# Reading a nanobody interface, one variant at a time

The starting design is a nanobody modelled against 5-carboxymethyl-2-hydroxymuconate isomerase from an unclassified Rhizobacter, where it lies across two helical stretches and a short loop. Every structure and binding effect here is computed, reflecting how a structure prediction model rates the interface, and none is measured.

Target sequence: MPVERMMRAVHDAALASELFTVGDVKIRVLVHEHSLVGGINADFVHVFAYVLTGRSEAERKTLSAGIVRGLAALMPAVQAVSCDVREMDRATFSNRRNAGID

Starting nanobody: EVQLQASGGGLVQAGGSLRLSCAASGSDFVTYSMAWYRQSPGKERELVAKSIIERIKYADSVKGRFTISNDAAKNTVDLQMNSLKPEDTAVYYCNARVWGALGLDVSLYDVWGQGTQVTVSS

This is the structural model for those sequences.
């Protein structure tokens, strides 16, 4: 698994969607030693993408489809590639800025 | 290597219509977005319309008059230009952002077509 290139592909897809500024995009990878696909030892990739509420279904689909297209292009031998977009509640989300630290 | 082939420009009277078409071809690429830009003499190239998967964006000056349509299966993008004005006179450029091989890496990069002239007479 080309972890650094995977992170770059996800970053580039997210920015190319034109939904985020650079500082909004944060990516980390967790690599599992053991995985099954359809009962067989095989690699798969699943992305959990968390975005604040306020984006439309079409916007969220653009993000997930863009990520999958980029990862699939990078890893054509990995059949199982998926991305799920989940919404974070804007009213309860906190970061350094809105918590008054910076 | 990905190439873009554009067609459909020409001369038209004000109030008329034109349809531009652009097709991406090549091996081992996946389109991410397709767009139309234009450049008038003495001005910078500006976005006209862009299709990013399910997101569509228009320049304010063309909203309601131009319609972009994307056919992902054919890797084509069309621009229907209605109610044309002399101010729409420009060279129109097709752009695609694609995932494809660039040197040793698969990356997301821009491809540009040759321009096609659109001239709107008063």
């Amino acid at each position: 698994m080309p972890v650094e290139r995977m992170m770059r592909a996800v970053h580039d897809a997210a920015l190319a969607s034109e939904l985020f500024t650079v500082g909004d995009v944060k990516i980390r990878v967790l690599v599992h030693e053991h995985s099954l696909v359809g009962g067989i030892n095989a690699d798969f990739v699943h992305v959990f993408a968390y975005v604040l509420t306020g984006r439309s279904e079409a916007e969220r689909k653009t993000l997930s489809a863009g990520i999958v297209r980029g990862l699939a292009a990078l890893m054509p031998a990995v059949q199982a590639v998926s991305c799920d977009v989940r919404e974070m509640d804007r009213a309860t989300f906190s970061n350094r800025r809105n918590a008054g630290i910076d | 290597e990905v190439q873009l082939q554009a067609s459909g420009g020409g001369l038209v009277q004000a109030g008329g219509s034109l349809r531009l078409s652009c097709a991406a071809s090549g091996s081992d690429f996946v389109t991410y977005s397709m767009a139309w830009y234009r450049q008038s003499p003495g001005k910078e190239r500006e976005l006209v319309a862009k299709s990013i998967i399910e997101r569509i964006k228009y320049a304010d000056s063309v909203k309601g008059r131009f319609t972009i349509s994307n056919d992902a299966a054919k890797n084509t993008v069309d621009l229907q230009m209605n109610s044309l004005k002399p101010e729409d006179t420009a060279v129109y450029y097709c752009n695609a952002r694609v995932w494809g091989a660039l040197g040793l890496d698969v990356s997301l990069y821009d491809v540009w077509g040759q321009g096609t002239q659109v001239t709107v007479s008063s």

Numbering is sequential along each chain, with no antibody scheme applied. Binder CDR1 and CDR3 reach both target stretches, R5 to S17 and A58 to L74. CDR2 lies along the second and over loop residues E18 and L19. All changes are to the binder, and each variant is compared with the incumbent, the best design so far.

## 1. I52Y

What happens when isoleucine becomes tyrosine in CDR2?

Result: Predicted affinity decreases. I52 rests against target S17, E18 and T62, with a backbone hydrogen bond to T62. Y52 hydrogen-bonds to E18 but gives up S17 and the T62 bond, while binder R55 loses its salt bridge to target E59. The larger ring probably unsettles the surrounding loop.

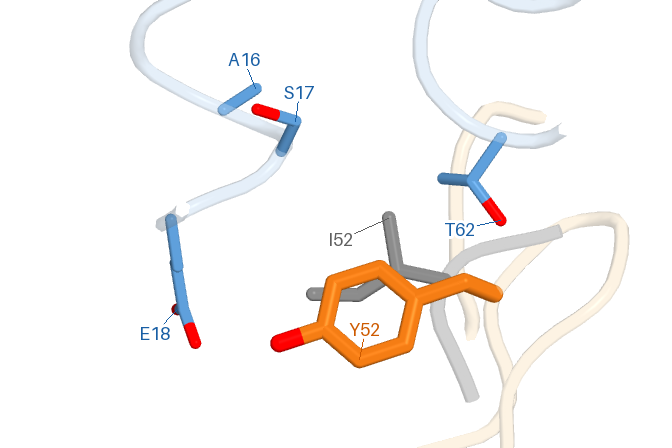
I52Y beside target S17, E18 and T62, with the old side chain gray, the new one orange and target residues blue. Only one of the repeated predictions is pictured each time, with dashes for its possible hydrogen bonds; the text follows the consensus of the predictions, so the two can differ.

## 2. I52V, I53V, V106D

How do two shorter CDR2 side chains and a CDR3 aspartate fare?

Result: The combination is computed to be highly unfavorable, and the binder cannot be placed reliably. Originally, the isoleucines cover target S17, E18, T62, A65 and R69, and V106 touches target A73. Lost nonpolar surface or a charge against alanine could be responsible.

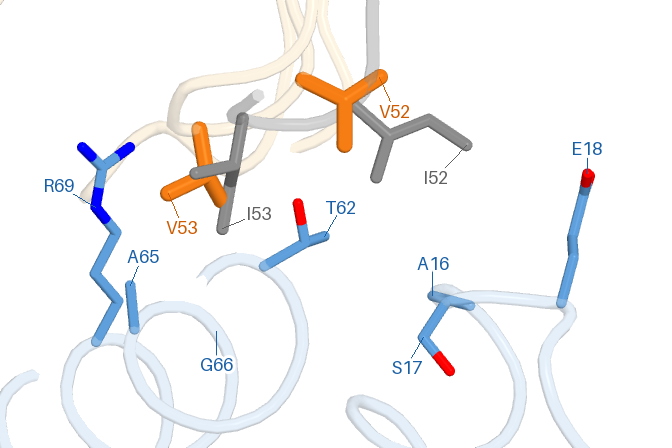
I52V and I53V with target S17, E18, T62, A65 and R69.

## 3. V30D, T31W, R55Q

What follows from altering CDR1 while neutralizing a CDR2 arginine?

Result: This variant is expected to be a far weaker binder, and its position is uncertain. In the incumbent, V30 and T31 meet target R69, while R55 bonds to the target's S17 backbone and pairs with E59. Glutamine cannot form that salt bridge, though the CDR1 changes may matter as much.

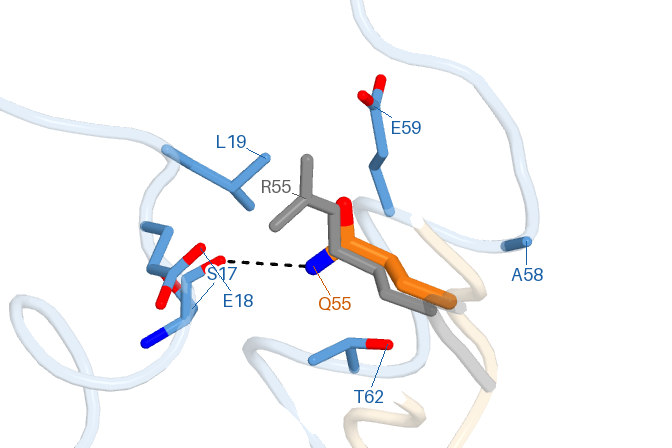
R55Q with target S17, L19, E59 and T62.

## 4. T31V, A101V, V106F

What does more hydrophobic CDR1 and CDR3 surface do?

Result: Predicted affinity increases, and this variant becomes the incumbent. F106 reaches target L74 as well as A73, plausibly burying more nonpolar surface. V31 keeps the backbone hydrogen bond to target R69, and position 101 still makes no consistent contact. Binder W99 gains target D12 and loses R69. No single change can be credited.

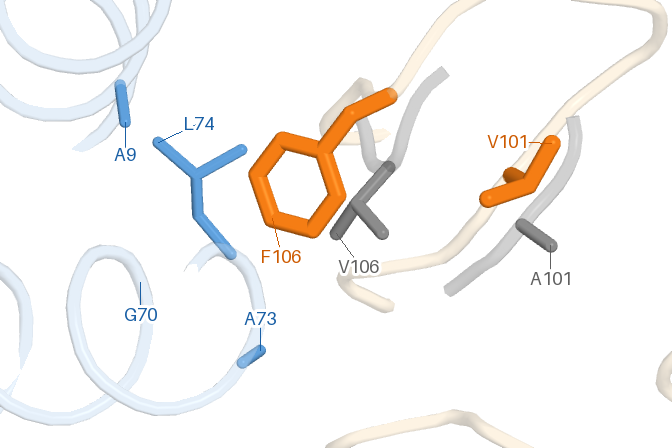
V106F and A101V with target A9, G70, A73 and L74.

## 5. Y32R

How does arginine compare with the CDR1 tyrosine?

Result: The change is computed to be strongly unfavorable, leaving no dependable binding pose. Y32 sits against target A13, A16 and G66 and hydrogen-bonds to the backbone of A13 and S17. These small residues probably suit a flat ring and offer nothing to balance a buried charge.

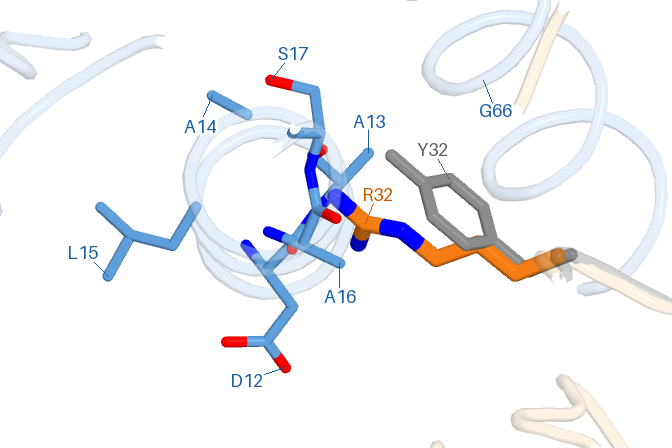
Y32R laid onto the earlier design's pose, near target A13, A16, S17 and G66.

## 6. Y32W

What about tryptophan at the same position?

Result: A weaker binder is expected. W32 still covers target A13, A16 and G66 and also touches S17, but tyrosine's hydrogen bonds disappear. Since tryptophan costs less than arginine, an aromatic ring seems to do part of the job, with tyrosine's size and hydroxyl supplying the rest.

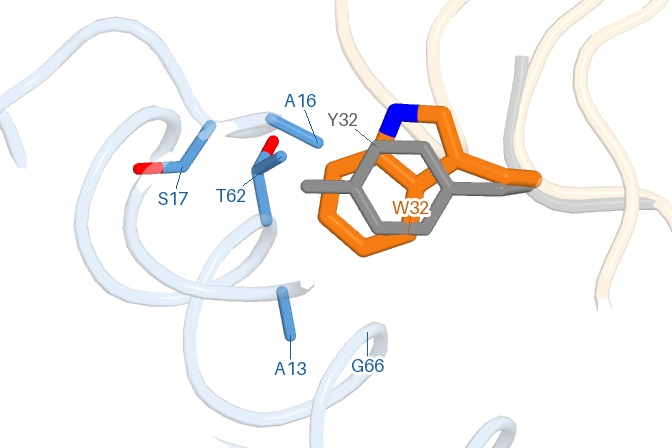
Y32W with target A13, A16, S17 and G66.

## 7. I53S, R55N

How does CDR2 fare with smaller, polar side chains?

Result: Predicted affinity decreases. I53 spans target T62, A65 and R69, whereas S53 only grazes A65. R55 reaches target S17, L19, E59 and T62, whereas N55 just brushes T62. CDR1 also loses contacts with target R69, suggesting that the shorter pair loosens the wider interface.

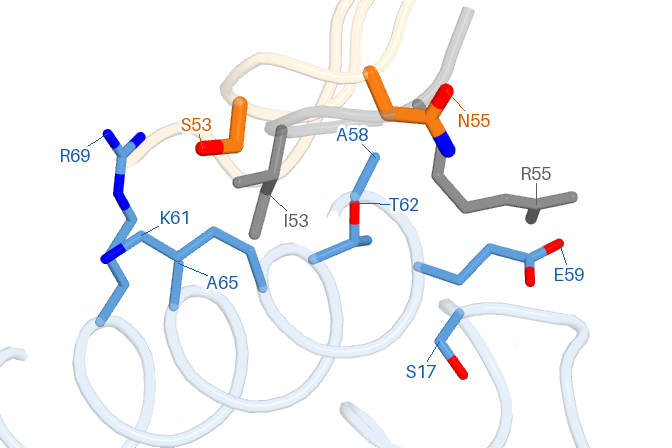
I53S and R55N with target S17, E59, T62, A65 and R69.

## 8. S33I

What does isoleucine do next to binder Y32?

Result: The change is computed to be favorable and joins the incumbent. S33 has no lasting contact, but I33 leans on target A16, and binder I52 and W99 regain target S17 and R69, respectively. The branched side chain likely fills spare room beside the alanine's methyl group.

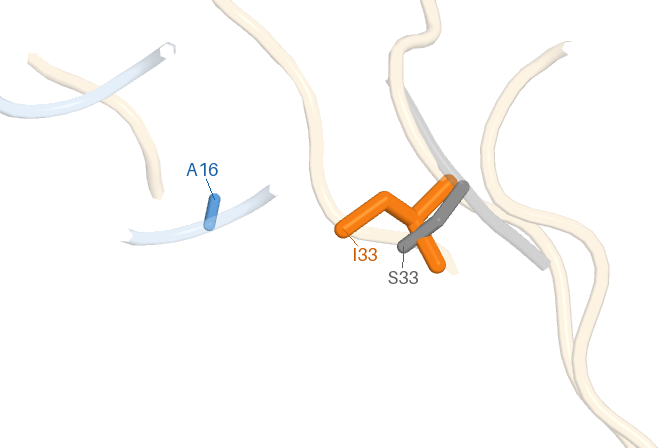
S33I with target A16.

## 9. L104P, S107G

What happens when proline and glycine enter CDR3?

Result: This variant is expected to be a stronger binder, so both changes carry forward. Position 104 loses a faint contact with target R5, and position 107 gains one with D12. Binder Y32 loses its hydrogen bond to the target's A13 backbone and gains bonds to G66 and G70, while I33 reaches target E18. Proline restricts a backbone and glycine frees it, so a reshaped loop may be reseating the binder.

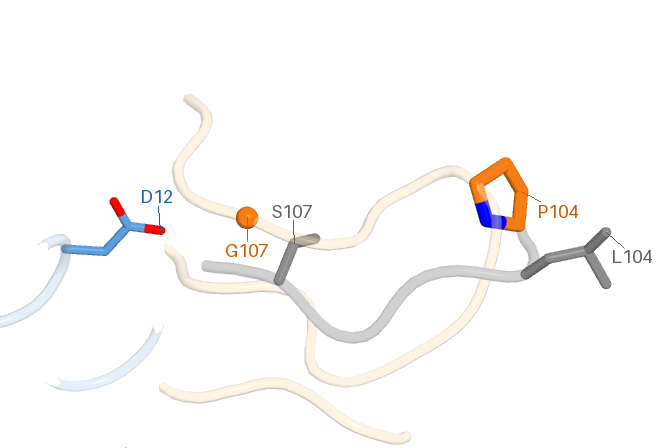
S107G and L104P with target D12.

## 10. K50R

Does it matter which positive residue faces target E18?

Result: Predicted affinity decreases. Both lysine and arginine form the salt bridge. With R50, however, binder I33 loses target E18, I52 its backbone bond to T62, and I53 its contact with A65. The broader guanidinium group may displace its neighbors.

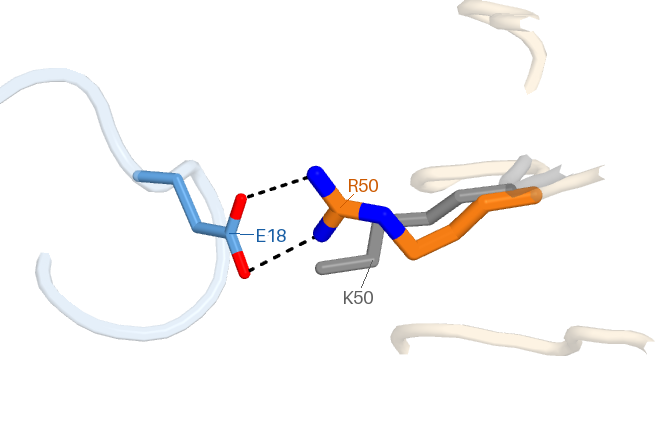
K50R with target E18.

## 11. V101G, L108I

What follows from removing one CDR3 side chain and rebranching another?

Result: The pair is computed to be very unfavorable. V101 by now rests on target A73 and L74, whereas G101 only skims R5 and L74. I108 keeps leucine's contact with target D12 but misses A16. Binder L102 picks up target L74, apparently too little to offset the lost packing.

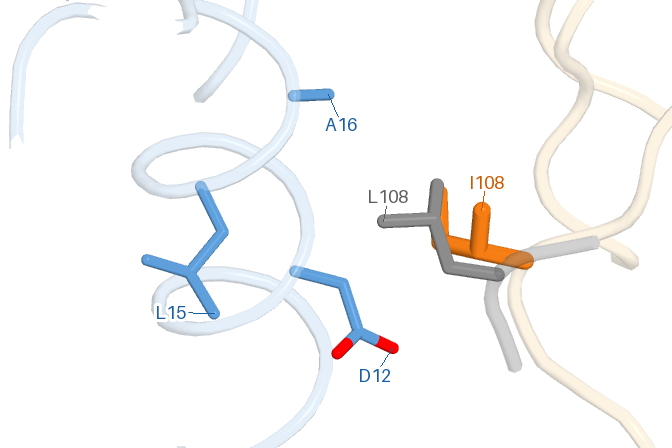
L108I with target D12, L15 and A16.

## 12. G107L, L108R

How do leucine and arginine fare near target D12?

Result: A much weaker binder is expected, with no trustworthy placement. In the incumbent, G107 lightly touches target D12, and L108 lies on D12 and A16. Arginine could in principle pair with the aspartate, but it replaces a nonpolar contact, and L107 may strain a turn that prefers glycine. Either could contribute.

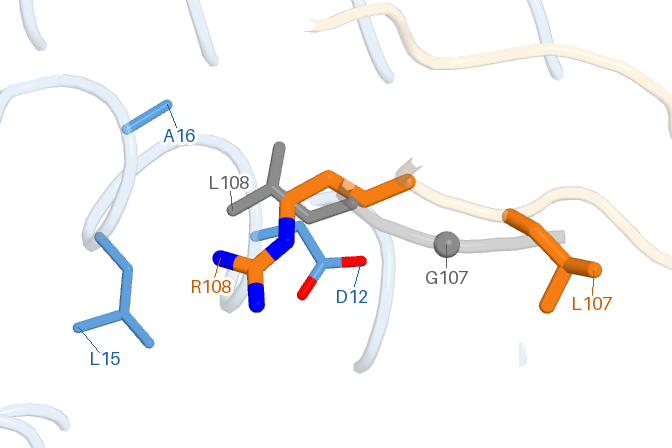
G107L and L108R with target D12, L15 and A16.

## 13. I53N, E54L, L108E

What if polar and nonpolar character are swapped at these positions?

Result: Predicted affinity decreases sharply, and the pose is unresolved. The changes replace I53 on target T62, A65 and R69, E54 beside target A58 and K61, and L108 on target D12 and A16. Glutamate near D12 could be repelled, but its effect is not isolated.

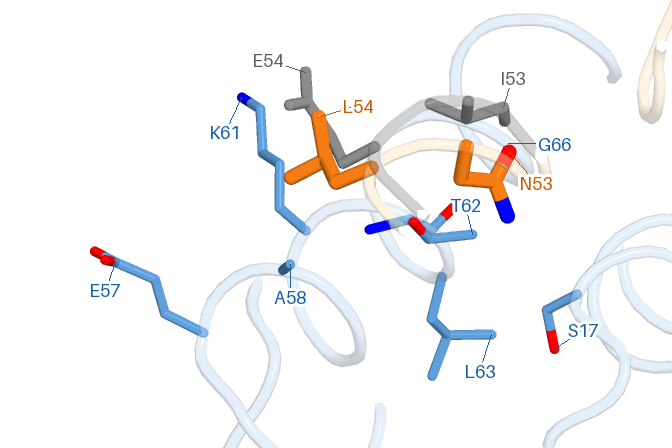
I53N and E54L laid onto the earlier design's pose, near target A58, K61, T62 and G66.

## 14. I52T, I53S, L108F

How do CDR2 hydroxyls combine with a CDR3 phenylalanine?

Result: Together they are computed to be highly unfavorable, and no convincing complex emerges. Threonine and serine offer less nonpolar surface than the isoleucines lying along target S17, E18, T62 and A65. F108 might also crowd target D12 and A16, where leucine fits.

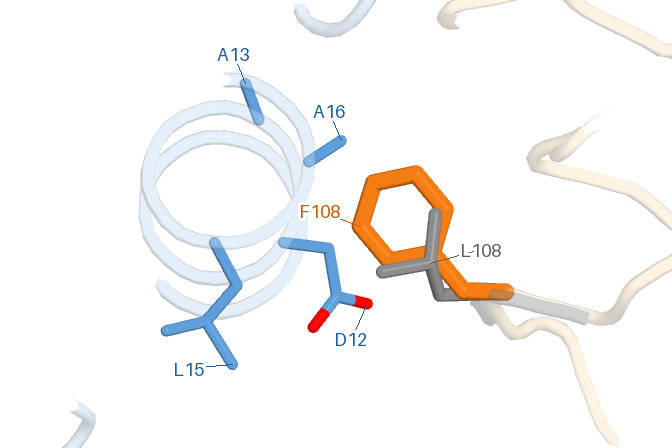
L108F laid onto the earlier design's pose, near target D12, A13, L15 and A16.

## 15. V31A

What does trimming this CDR1 valine do?

Result: Predicted affinity decreases greatly. V31 only grazes target R69, and A31 actually makes a backbone hydrogen bond to it, so the local contacts do not explain the drop. Elsewhere, binder Y32 trades its bonds to target G66 and G70 for A13, and I33 loses target E18. Valine may help hold CDR1 in shape.

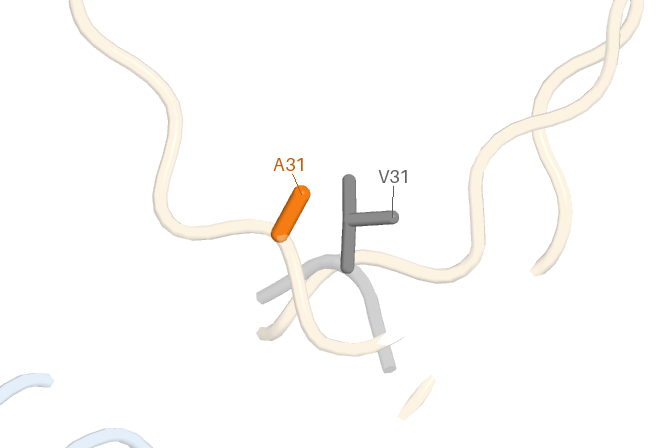
V31A, with no target residue close enough to be drawn.

## 16. G107R

What does arginine do in place of the CDR3 glycine?

Result: The variant is expected to be a far weaker binder. Where glycine merely brushes target D12, R107 forms a salt bridge, but it also presses against positively charged target R8. Binder Y32 again loses its bonds to target G66 and G70. Repulsion, added bulk or lost backbone freedom probably outweighs the new ion pair.

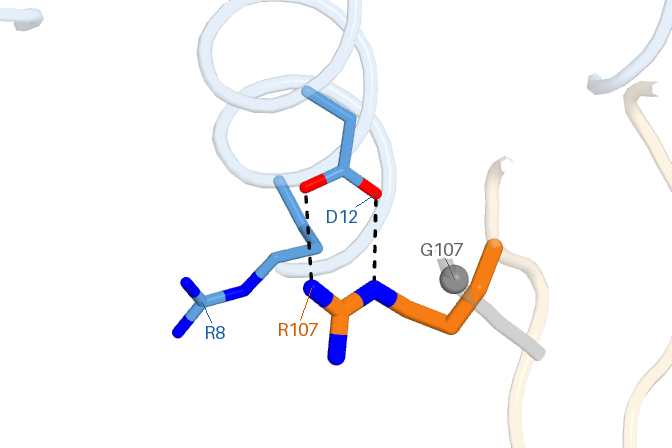
G107R with target R8 and D12.

## The best design

Variant 9 is the best overall, carrying T31V, S33I, A101V, L104P, V106F and S107G. It is expected to be a far stronger binder than the start, and its interface is confidently modelled.

Final nanobody: EVQLQASGGGLVQAGGSLRLSCAASGSDFVVYIMAWYRQSPGKERELVAKSIIERIKYADSVKGRFTISNDAAKNTVDLQMNSLKPEDTAVYYCNARVWGVLGPDFGLYDVWGQGTQVTVSS

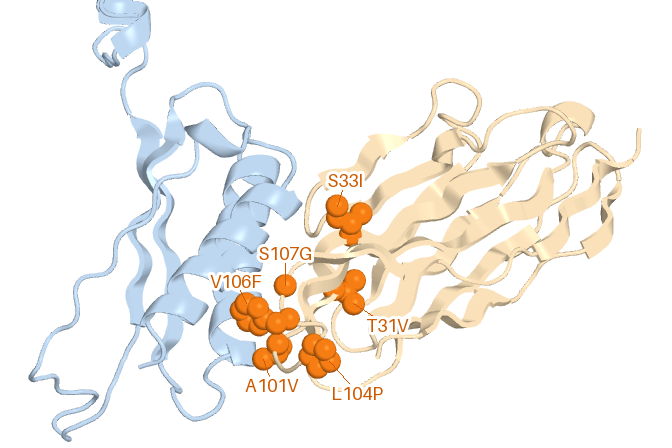
The whole final complex, with the target pale blue, the binder pale orange and side chains that differ from the start as orange spheres.

## What this target wants

The predictions favor tyrosine at binder position 32, lying on target A13, A16 and G66 and hydrogen-bonding to the backbone, with V31 and I33 on either side. In CDR2, they favor isoleucine at 52, lysine at 50 to pair with target E18, and keeping I53 and R55 along the helix around target T62.

In CDR3, the favored design places W99 across target A9, D12, G70 and L74, V101 on A73 and L74, and L108 on D12 and A16. F106 ends up against target R5 and R8, with P104 and G107 probably shaping the loop. Support for these residues comes mostly from modelled contacts and grouped changes.

The predictions argue against arginine at binder positions 32, 50 or 107, larger replacements at 32 or 52, and alanine at 31. Combinations that shrink the nonpolar contacts or make them polar also fare poorly, and an added hydrogen bond or salt bridge does not appear to repay a disturbed fit.